Interviewer: The target is gamma-glutamylcyclotransferase from Cyanophyceae: MRVFVYGTLKPGERFHQSYCADRLTSAQPAIARGQLFHLSLCGYPAMIVGDRQVRGFLLSFTEPSILSNLDWLEDYDPNSSPELNDYNRQEIEVFDTDGNSLGQAWAYIMNPERVRANGGIDLIDGWWEGNKY

The starting antibody Fv, heavy (HC) and light (LC) chains each numbered sequentially: VH: EVKLVESGGGLVQPGGSLKLSCATSGFTLSRSNMYWVRQNSEKRLEWVAFIKPLPSSIFYADIVKGRFTISRDNAKNTLYLQMSRLKSEDTAMYYCTRYEKSLDGETVRLNLDDDWGQGTLVTVSA VL: DIQMTQTTSSLSASLGDRVTISCRASQDVKNPLNWYQQKPDGTVKLLIFYASFRASGVPSRFSGSGSGTDYSLTISNLEQEDIATYFCQQDRSRPRTFGGGTKLEIL

Structure prediction before any mutation:
């Protein structure tokens, strides 16, 4: 089970150790298509659908239960209307740093309207660092 | 310190209306997930409605859809529940709750703040 | 909707005892399972969240366990102030749903 992470769950970021580190089989730098924002009213990032590059990591896990933990943290309920969720989980294509496809991975995507409402600051280089905010 | 204080309950006839208030302090109401939860005479708890942070998304329990309206006034730090066409089965203690999932940045641990008011009693009786 | 069942509605125990209160879900909850204490005066307080995490300020004699559809709250070394009704609640899928409660009395 593979998840693309771009924010607080990345290696070296605040929450990686709690949710990810002891359960990983691998972590590698990866790129996905989208747009990345810092949510100034929340203090964490969000990715929306788009054509630019979002830089992050592809994390692989042995246990499927990790996805349930992330769903709870990200306030994602697959049985709810998408507007009731903070993020919506979907599969996206991810690439290595050389541009080769790594296949599909899960990612948490925010609706652009919610990004705007939460004071989204466009991160043009597609990279979020928690210590900068 | 977080405080939630409900008011506006009372005795009302079937078909009547009431507006409940929840005065809040110690947190930013506009940025919080807020619920109304009720407890009937058999002590069963059920959620009634919730409102998410801005942009506010609102969700109602099926049994109250079309009759109840949740709203908030961020300037007054007050959450509301407007109840209309009340039925005997709406008789309950109504609680205002704040439900916030987070991670503690210092300890990197899961946290849940689930703060409840004292409740306000609604009695629907002929 | 996920239905939560607490088959024991009332439980009696002595001071210093260890008691276990059970909660069963109609579907796999996958850990977002909370426990609440309601005192006789009606005050409601979160005790345990996400199956096993203690909420802030909750004594270590309260612990939660379980997975899937079966969850438990354990209270060790019962004290007089533990007289209350205990509710489980799932937060896996909307709507959030509560168990029927287990009233604890101390003999």
């Amino acid at each position: 089970m593979r998840v693309f992470v771009y924010g607080t769950l990345k290696p070296g970021e605040r929450f990686h150790q709690s949710y990810c580190a002891d359960r990983l089989t691998s972590a590698q730098p990866a790129i996905a298509r989208g747009q990345l924002f810092h949510l100034s009213l929340c203090g964490y990032p969000a990715m929306i659908v788009g054509d630019r590059q979002v830089r992050g990591f592809l994390l692989s896990f042995t246990e499927p239960s990790i996805l349930s933990n992330l769903d709870w943290l990200e306030d994602y309920d697959p049985n709810s209307s998408p507007e009731l969720n903070d993020y919506n989980r979907q599969e996206i294509e991810v690439f290595d740093t050389d541009g080769n496809s790594l296949g599909q991975a899960w990612a948490y995507i925010m609706n652009p309207e919610r990004v705007r409402a939460n004071g989204g600051i466009d991160l043009i280089d597609g990279w979020w660092e928690g210590n900068k905010y | 310190e977080v405080k939630l204080v409900e008011s506006g309950g009372g005795l009302v006839q079937p078909g009547g209306s009431l507006k409940l208030s929840c005065a809040t302090s110690g947190f930013t109401l506009s940025r919080s997930n807020m619920y109304w939860v009720r407890q009937n005479s058999e002590k069963r708890l059920e959620w009634v409605a919730f409102i998410k942070p801005l942009p506010s998304s609102i969700f109602y329990a099926d049994i109250v859809k079309g009759r109840f309206t949740i709203s908030r006034d961020n300037a007054k730090n007050t959450l509301y529940l407007q109840m209309s066409r009340l039925k005997s089965e709406d008789t309950a203690m109504y609680y205002c709750t704040r439900y916030e999932k987070s991670l503690d940045g210092e300890t990197v641990r899961l946290n849940l703040d689930d703060d409840w008011g004292q409740g306000t009693l609604v009695t629907v009786s002929a | 909707d996920i239905q939560m069942t607490q088959t024991t509605s009332s439980l009696s125990a002595s001071l210093g005892d260890r008691v276990t209160i059970s909660c069963r879900a109609s579907q796999d909850v996958k850990n977002p399972l909370n426990w609440y204490q309601q005192k006789p005066d009606g005050t409601v307080k979160l005790l345990i969240f996400y199956a096993s995490f203690r909420a802030s300020g909750v004594p270590s004699r309260f612990s939660g366990s379980g997975s899937g559809t079966d969850y438990s709250l354990t209270i060790s070394n019962l004290e007089q102030e533990d007289i209350a009704t205990y509710f489980c609640q799932q937060d896996r899928s909307r709507p959030r749903t509560f168990g029927g409660g287990t009233k604890l009395e101390i003999l």

Designer: All structures and binding effects here are computed predictions, not laboratory measurements.

Interviewer: What happens with phenylalanine in place of HC Lys52 and isoleucine in place of HC Lys101?

Designer: Both lysines form salt bridges with target Asp75; Lys52 also pairs with target Asp86, and Lys101 grips Trp72. Predicted affinity falls sharply. No reliable pose emerges, perhaps because the acidic patch loses two positive partners at once.

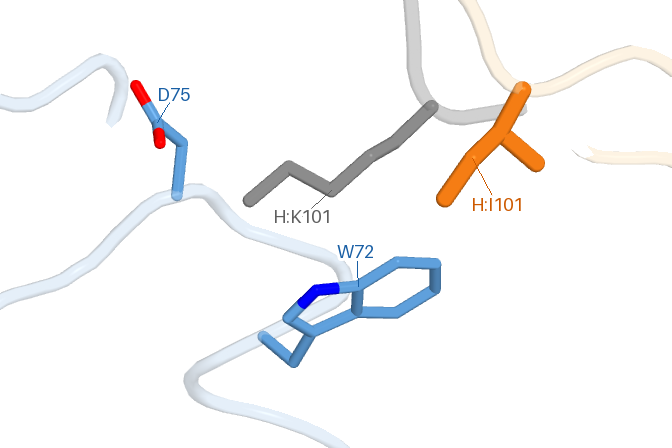
Isoleucine in place of HC Lys101, overlaid on the earlier pose near target Trp72 and Asp75, with the old side chain gray, the new orange and the target blue. Each close-up shows one of several predicted models, with close polar atoms joined by dashes; the discussion ignores those that don't recur across predictions.

Interviewer: And valine in place of HC Leu103, with tyrosine in place of LC Lys30?

Designer: Leu103 packs against target Phe15, Tyr19 and Leu73, while Lys30 grazes Ser68. This variant ranks better and becomes the parent sequence. Valine keeps only Phe15, tyrosine rests on Ser68, and the HC Leu54 backbone gains hydrogen bonds to target Arg114 and Asn118. Either replacement could be responsible.

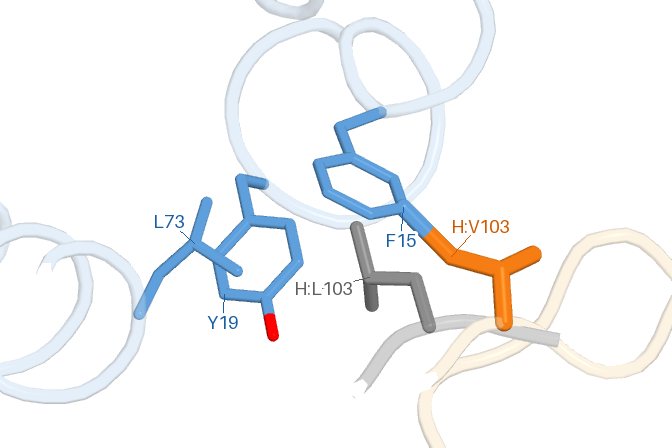
Valine in place of HC Leu103, with target Phe15, Tyr19 and Leu73.

Interviewer: What about lysine in place of both HC Arg109 and LC Asn31?

Designer: Arg109 brushes target Ser18, and Asn31 has no stable contact. Computed binding holds level, so the parent sequence stays. Neither lysine engages the target, and there was probably little to lose.

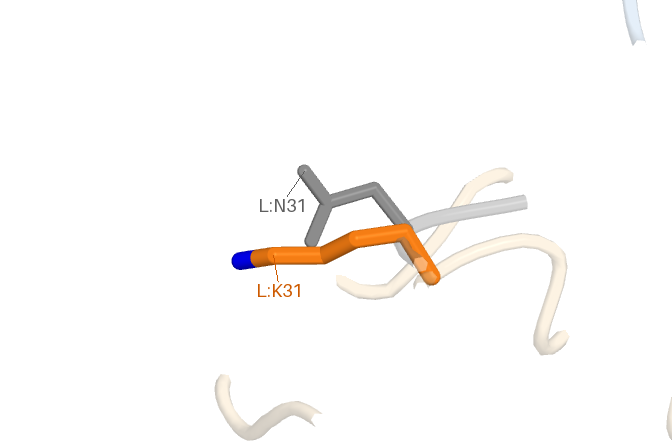
Lysine in place of LC Asn31, with no target residue close enough to draw.

Interviewer: Isoleucine in place of HC Val103?

Designer: Valine lies against target Phe15. The variant ranks about the same and is not kept. Isoleucine also meets Phe15, suggesting that either branched hydrophobic residue serves.

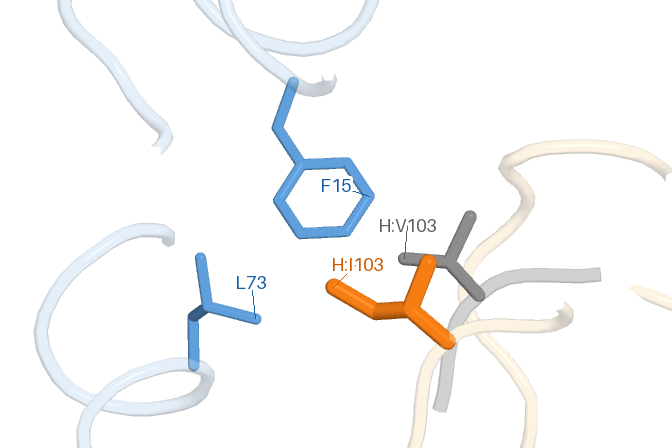
Isoleucine in place of HC Val103, with target Phe15 and Leu73.

Interviewer: How does alanine in place of HC Ser57 fare?

Designer: The serine hydrogen-bonds to target Arg114 and the Glu83 backbone. Predicted affinity rises, making this the parent sequence. Alanine packs against Glu83 and Leu84, while HC Lys52 settles against target Asn85 and Asp86. A snug methyl group may be worth more here than hydrogen bonds that compete with water.

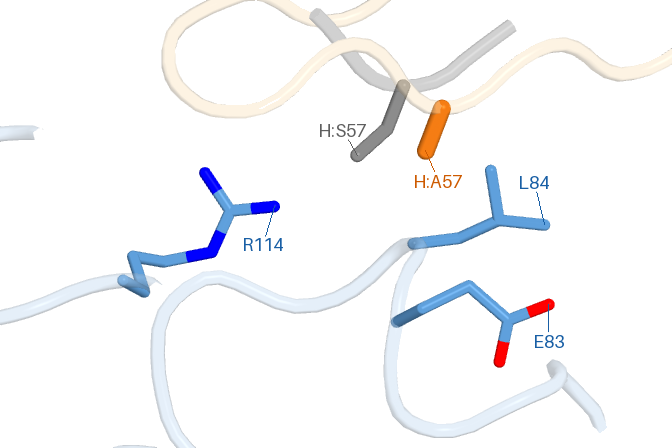
Alanine in place of HC Ser57, with target Glu83, Leu84 and Arg114.

Interviewer: Take isoleucine in place of HC Leu54 and aspartate in place of HC Tyr99.

Designer: Leu54 makes backbone hydrogen bonds to target Arg114 and Asn118; Tyr99 skims Trp72. The pair is predicted to impair binding and is dropped. Isoleucine shifts onto Ala117 and loses Asn118, aspartate makes no lasting contact, and HC Lys101 loses its bridge to target Asp75. Altered loop shape or the added negative charge could explain it.

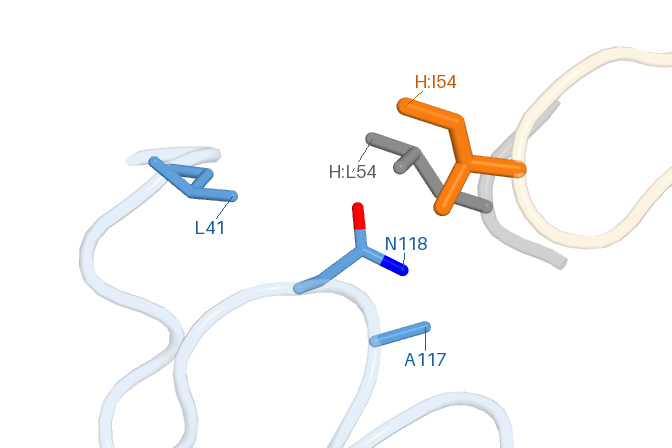
Isoleucine in place of HC Leu54, with target Leu41, Ala117 and Asn118.

Interviewer: What of arginine in place of LC Phe49 and proline in place of LC Ser93?

Designer: Phe49, a framework residue, lightly touches target Trp72, and Ser93 hydrogen-bonds to Asp77. The variant is far inferior by the score and is discarded. Arginine finds no partner, and proline merely grazes Asp77 and Asn79. Losing an aromatic neighbor for Trp72 or stiffening the loop might each hurt.

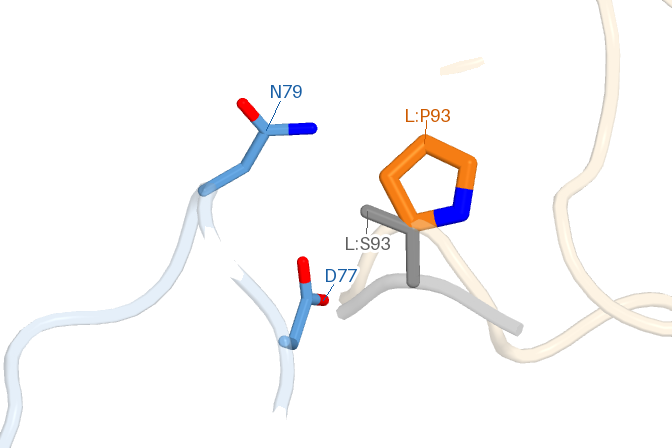
Proline in place of LC Ser93, with target Asp77 and Asn79.

Interviewer: Glutamate in place of HC Pro55?

Designer: The proline sits against target Glu113 and Arg114. Computed binding goes down steeply, so proline stays. Glutamate loses both contacts, and HC Lys52 loses packing on target Leu84, Asn85 and Asp86. The ring probably shapes this loop, and Glu113 may repel an acid.

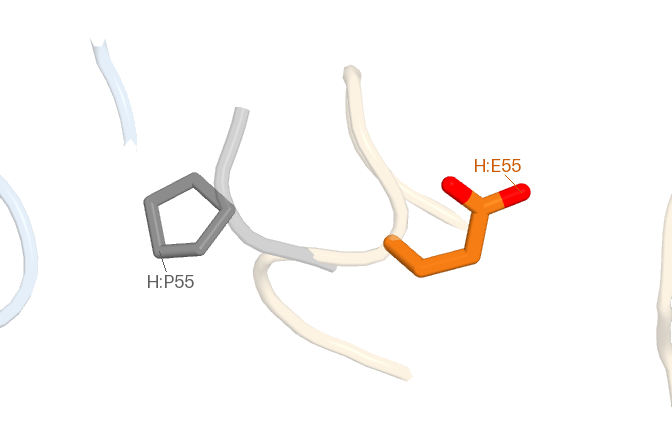
Glutamate in place of HC Pro55, with the old binder overlaid on the new pose and no target residue close enough to draw.

Interviewer: And glutamate in place of HC Leu54, with tyrosine in place of LC Asp91?

Designer: Leu54 holds target Arg114 and Asn118 through its backbone, and Asp91 hydrogen-bonds to Trp72. This ranks worse, leaving the parent sequence unchanged. Glutamate only brushes Arg114 and Ala117, while tyrosine stays against Trp72 without bonding. Hydrogen bonds lost at either site could be the cause.

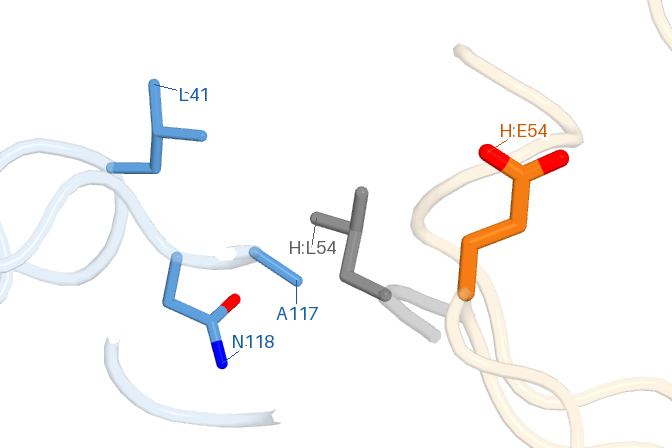
Glutamate in place of HC Leu54, with target Leu41, Ala117 and Asn118.

Interviewer: What comes of lysine in place of HC Gly105 and asparagine in place of HC Val108?

Designer: Gly105 has no steady partner, and Val108 leans on target Arg14. The variant is superior by the score and becomes the parent sequence. Lysine stays free; asparagine keeps Arg14 and adds a backbone hydrogen bond to Ser18. HC Arg109 now engages target Ser18 and Tyr19, though HC Lys101 loses its Asp75 bridge. Together, the replacements may seat the loop better.

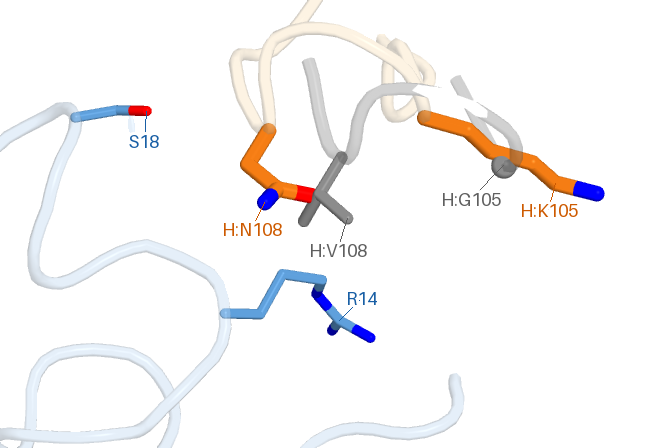
Asparagine in place of HC Val108 and lysine in place of HC Gly105, with target Arg14 and Ser18.

Interviewer: Suppose glutamate in place of HC Leu54 comes with asparagine in place of LC Arg94?

Designer: Leu54 still bonds to target Arg114 and Asn118. Arg94 forms a salt bridge with target Asp75 and hydrogen-bonds to Asp77, Ser80, Leu84 and Asn85. Predicted affinity falls a long way, and neither replacement is kept. Glutamate again loses both bonds, and asparagine retains only Asp77 and Ser80. Arginine's reach and charge probably matter, though its share is not isolated.

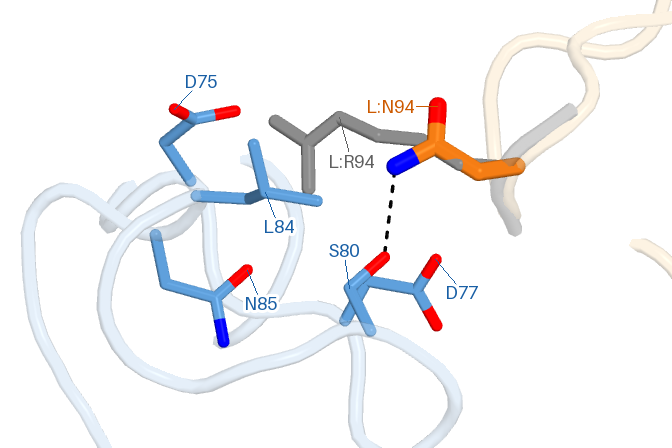
Asparagine in place of LC Arg94, with target Asp75, Asp77, Ser80, Leu84 and Asn85.

Interviewer: Arginine in place of HC Ile58?

Designer: Ile58 has only glancing contact with target Leu84. Computed binding is essentially unchanged, and the parent sequence stands. Arginine is equally peripheral, so its charge apparently goes unused.

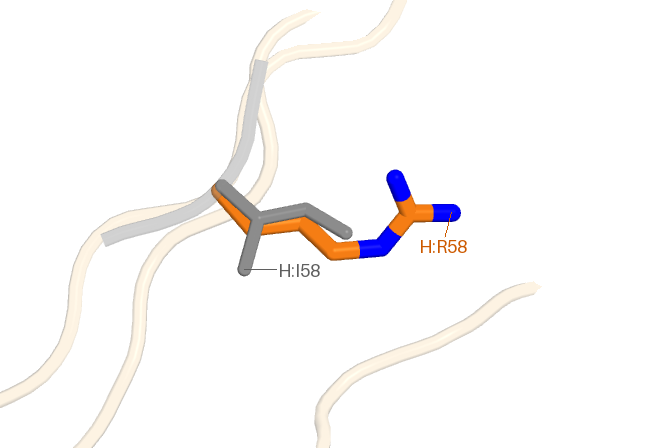
Arginine in place of HC Ile58, with no target residue close enough to draw.

Interviewer: Then proline in place of HC Ile58, plus threonine in place of LC Pro32?

Designer: Ile58 skims target Leu84, while Pro32 presses on Trp72. The variant ranks worse and is set aside. Both contacts persist, but HC Pro53 loses its backbone bond to target Arg114, and HC Ala57 leaves Glu83. Adding or removing a proline may disturb the loops.

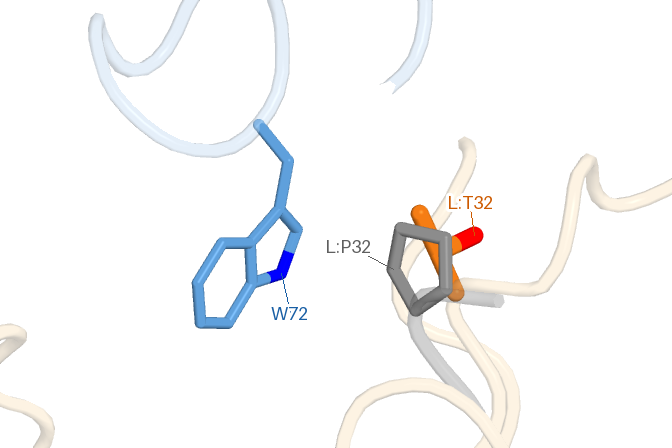
Threonine in place of LC Pro32, with target Trp72.

Interviewer: How about aspartate in place of HC Lys101?

Designer: Lysine lies along target Trp72 and hydrogen-bonds to its backbone. Computed binding goes down, so lysine remains. Aspartate makes no stable contact; it is probably too short, and nearby target Asp75 may repel it.

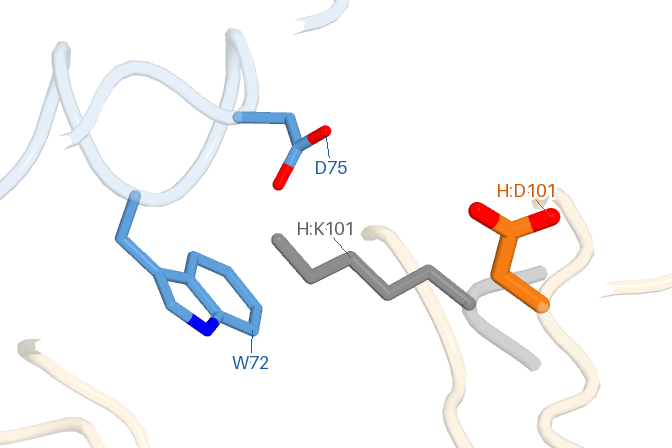
Aspartate in place of HC Lys101, with target Trp72 and Asp75.

Interviewer: Threonine in place of LC Pro32, with asparagine in place of LC Arg92?

Designer: Pro32 rests on target Trp72, and Arg92 pairs with Asp71. This is predicted to impair binding severely and is rejected. Threonine keeps Trp72, but asparagine loses the salt bridge, and HC Asn108 and Arg109 lose bonds to target Ser18. The missing charge is a likely cause, though threonine may contribute.

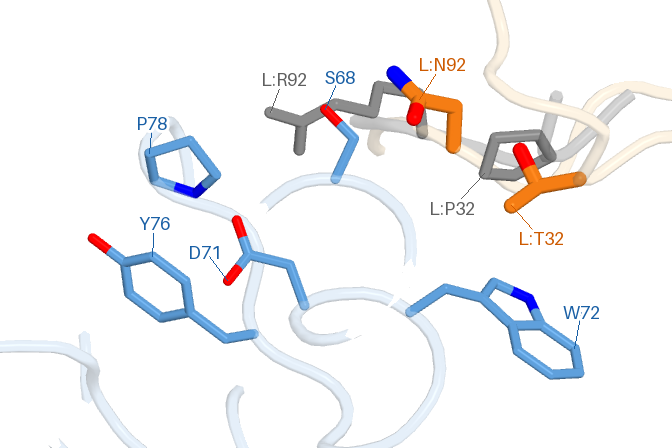
Asparagine in place of LC Arg92 and threonine in place of LC Pro32, with target Ser68, Asp71, Trp72, Tyr76 and Pro78.

Interviewer: And serine in place of HC Phe59, with glycine in place of LC Ser93?

Designer: Phe59 packs against target Leu84, and Ser93 hydrogen-bonds to Asp77 and Asn79. Predicted affinity stays about level, so neither is adopted. The new serine still meets Leu84, while glycine just brushes Asp77. Neither the ring nor those hydrogen bonds appears essential.

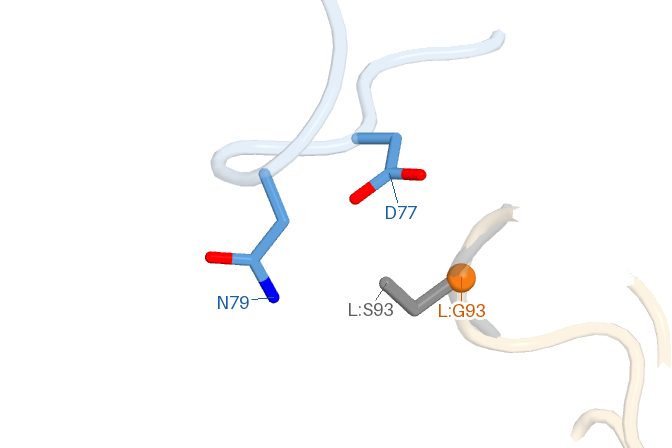
Glycine in place of LC Ser93, with target Asp77 and Asn79.

Interviewer: Which design is best overall?

Designer: The one carrying HC Ala57, Val103, Lys105 and Asn108 with LC Tyr30. It ranks far better than the start and has a confidently predicted interface: VH: EVKLVESGGGLVQPGGSLKLSCATSGFTLSRSNMYWVRQNSEKRLEWVAFIKPLPSAIFYADIVKGRFTISRDNAKNTLYLQMSRLKSEDTAMYYCTRYEKSVDKETNRLNLDDDWGQGTLVTVSA VL: DIQMTQTTSSLSASLGDRVTISCRASQDVYNPLNWYQQKPDGTVKLLIFYASFRASGVPSRFSGSGSGTDYSLTISNLEQEDIATYFCQQDRSRPRTFGGGTKLEIL

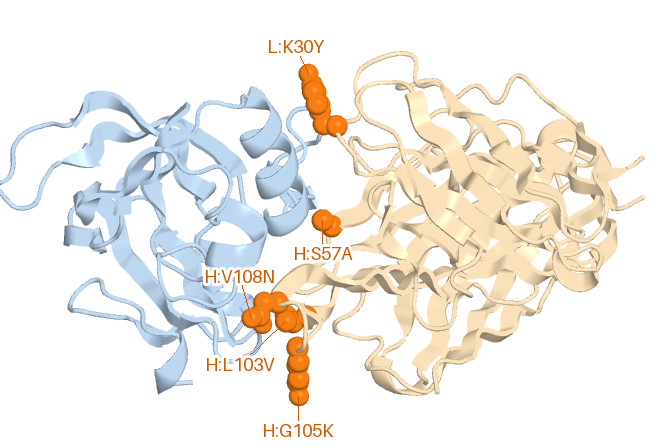
The final complex, target pale blue and binder pale orange, with side chains that differ from the start as orange spheres.

Interviewer: What does this target want from a binder?

Designer: The predictions favor long, positive side chains at HC 52, LC 92 and LC 94, facing target Asp71, Asp75 and Asp86. They favor surrounding target Trp72 with HC Lys101 and Leu110 and LC Pro32, Phe49, Tyr50 and Asp91, although most of these positions are never varied alone.

Near target Leu84 and Arg114, they favor HC Leu54, a rigid proline at HC 55 and a small alanine at HC 57. Target Phe15 accepts valine or isoleucine at HC 103, while HC Asn108 and Arg109 hold target Ser18. They argue against acids at HC 55 and 101, and probably 54, and against neutralizing the salt-bridging residues.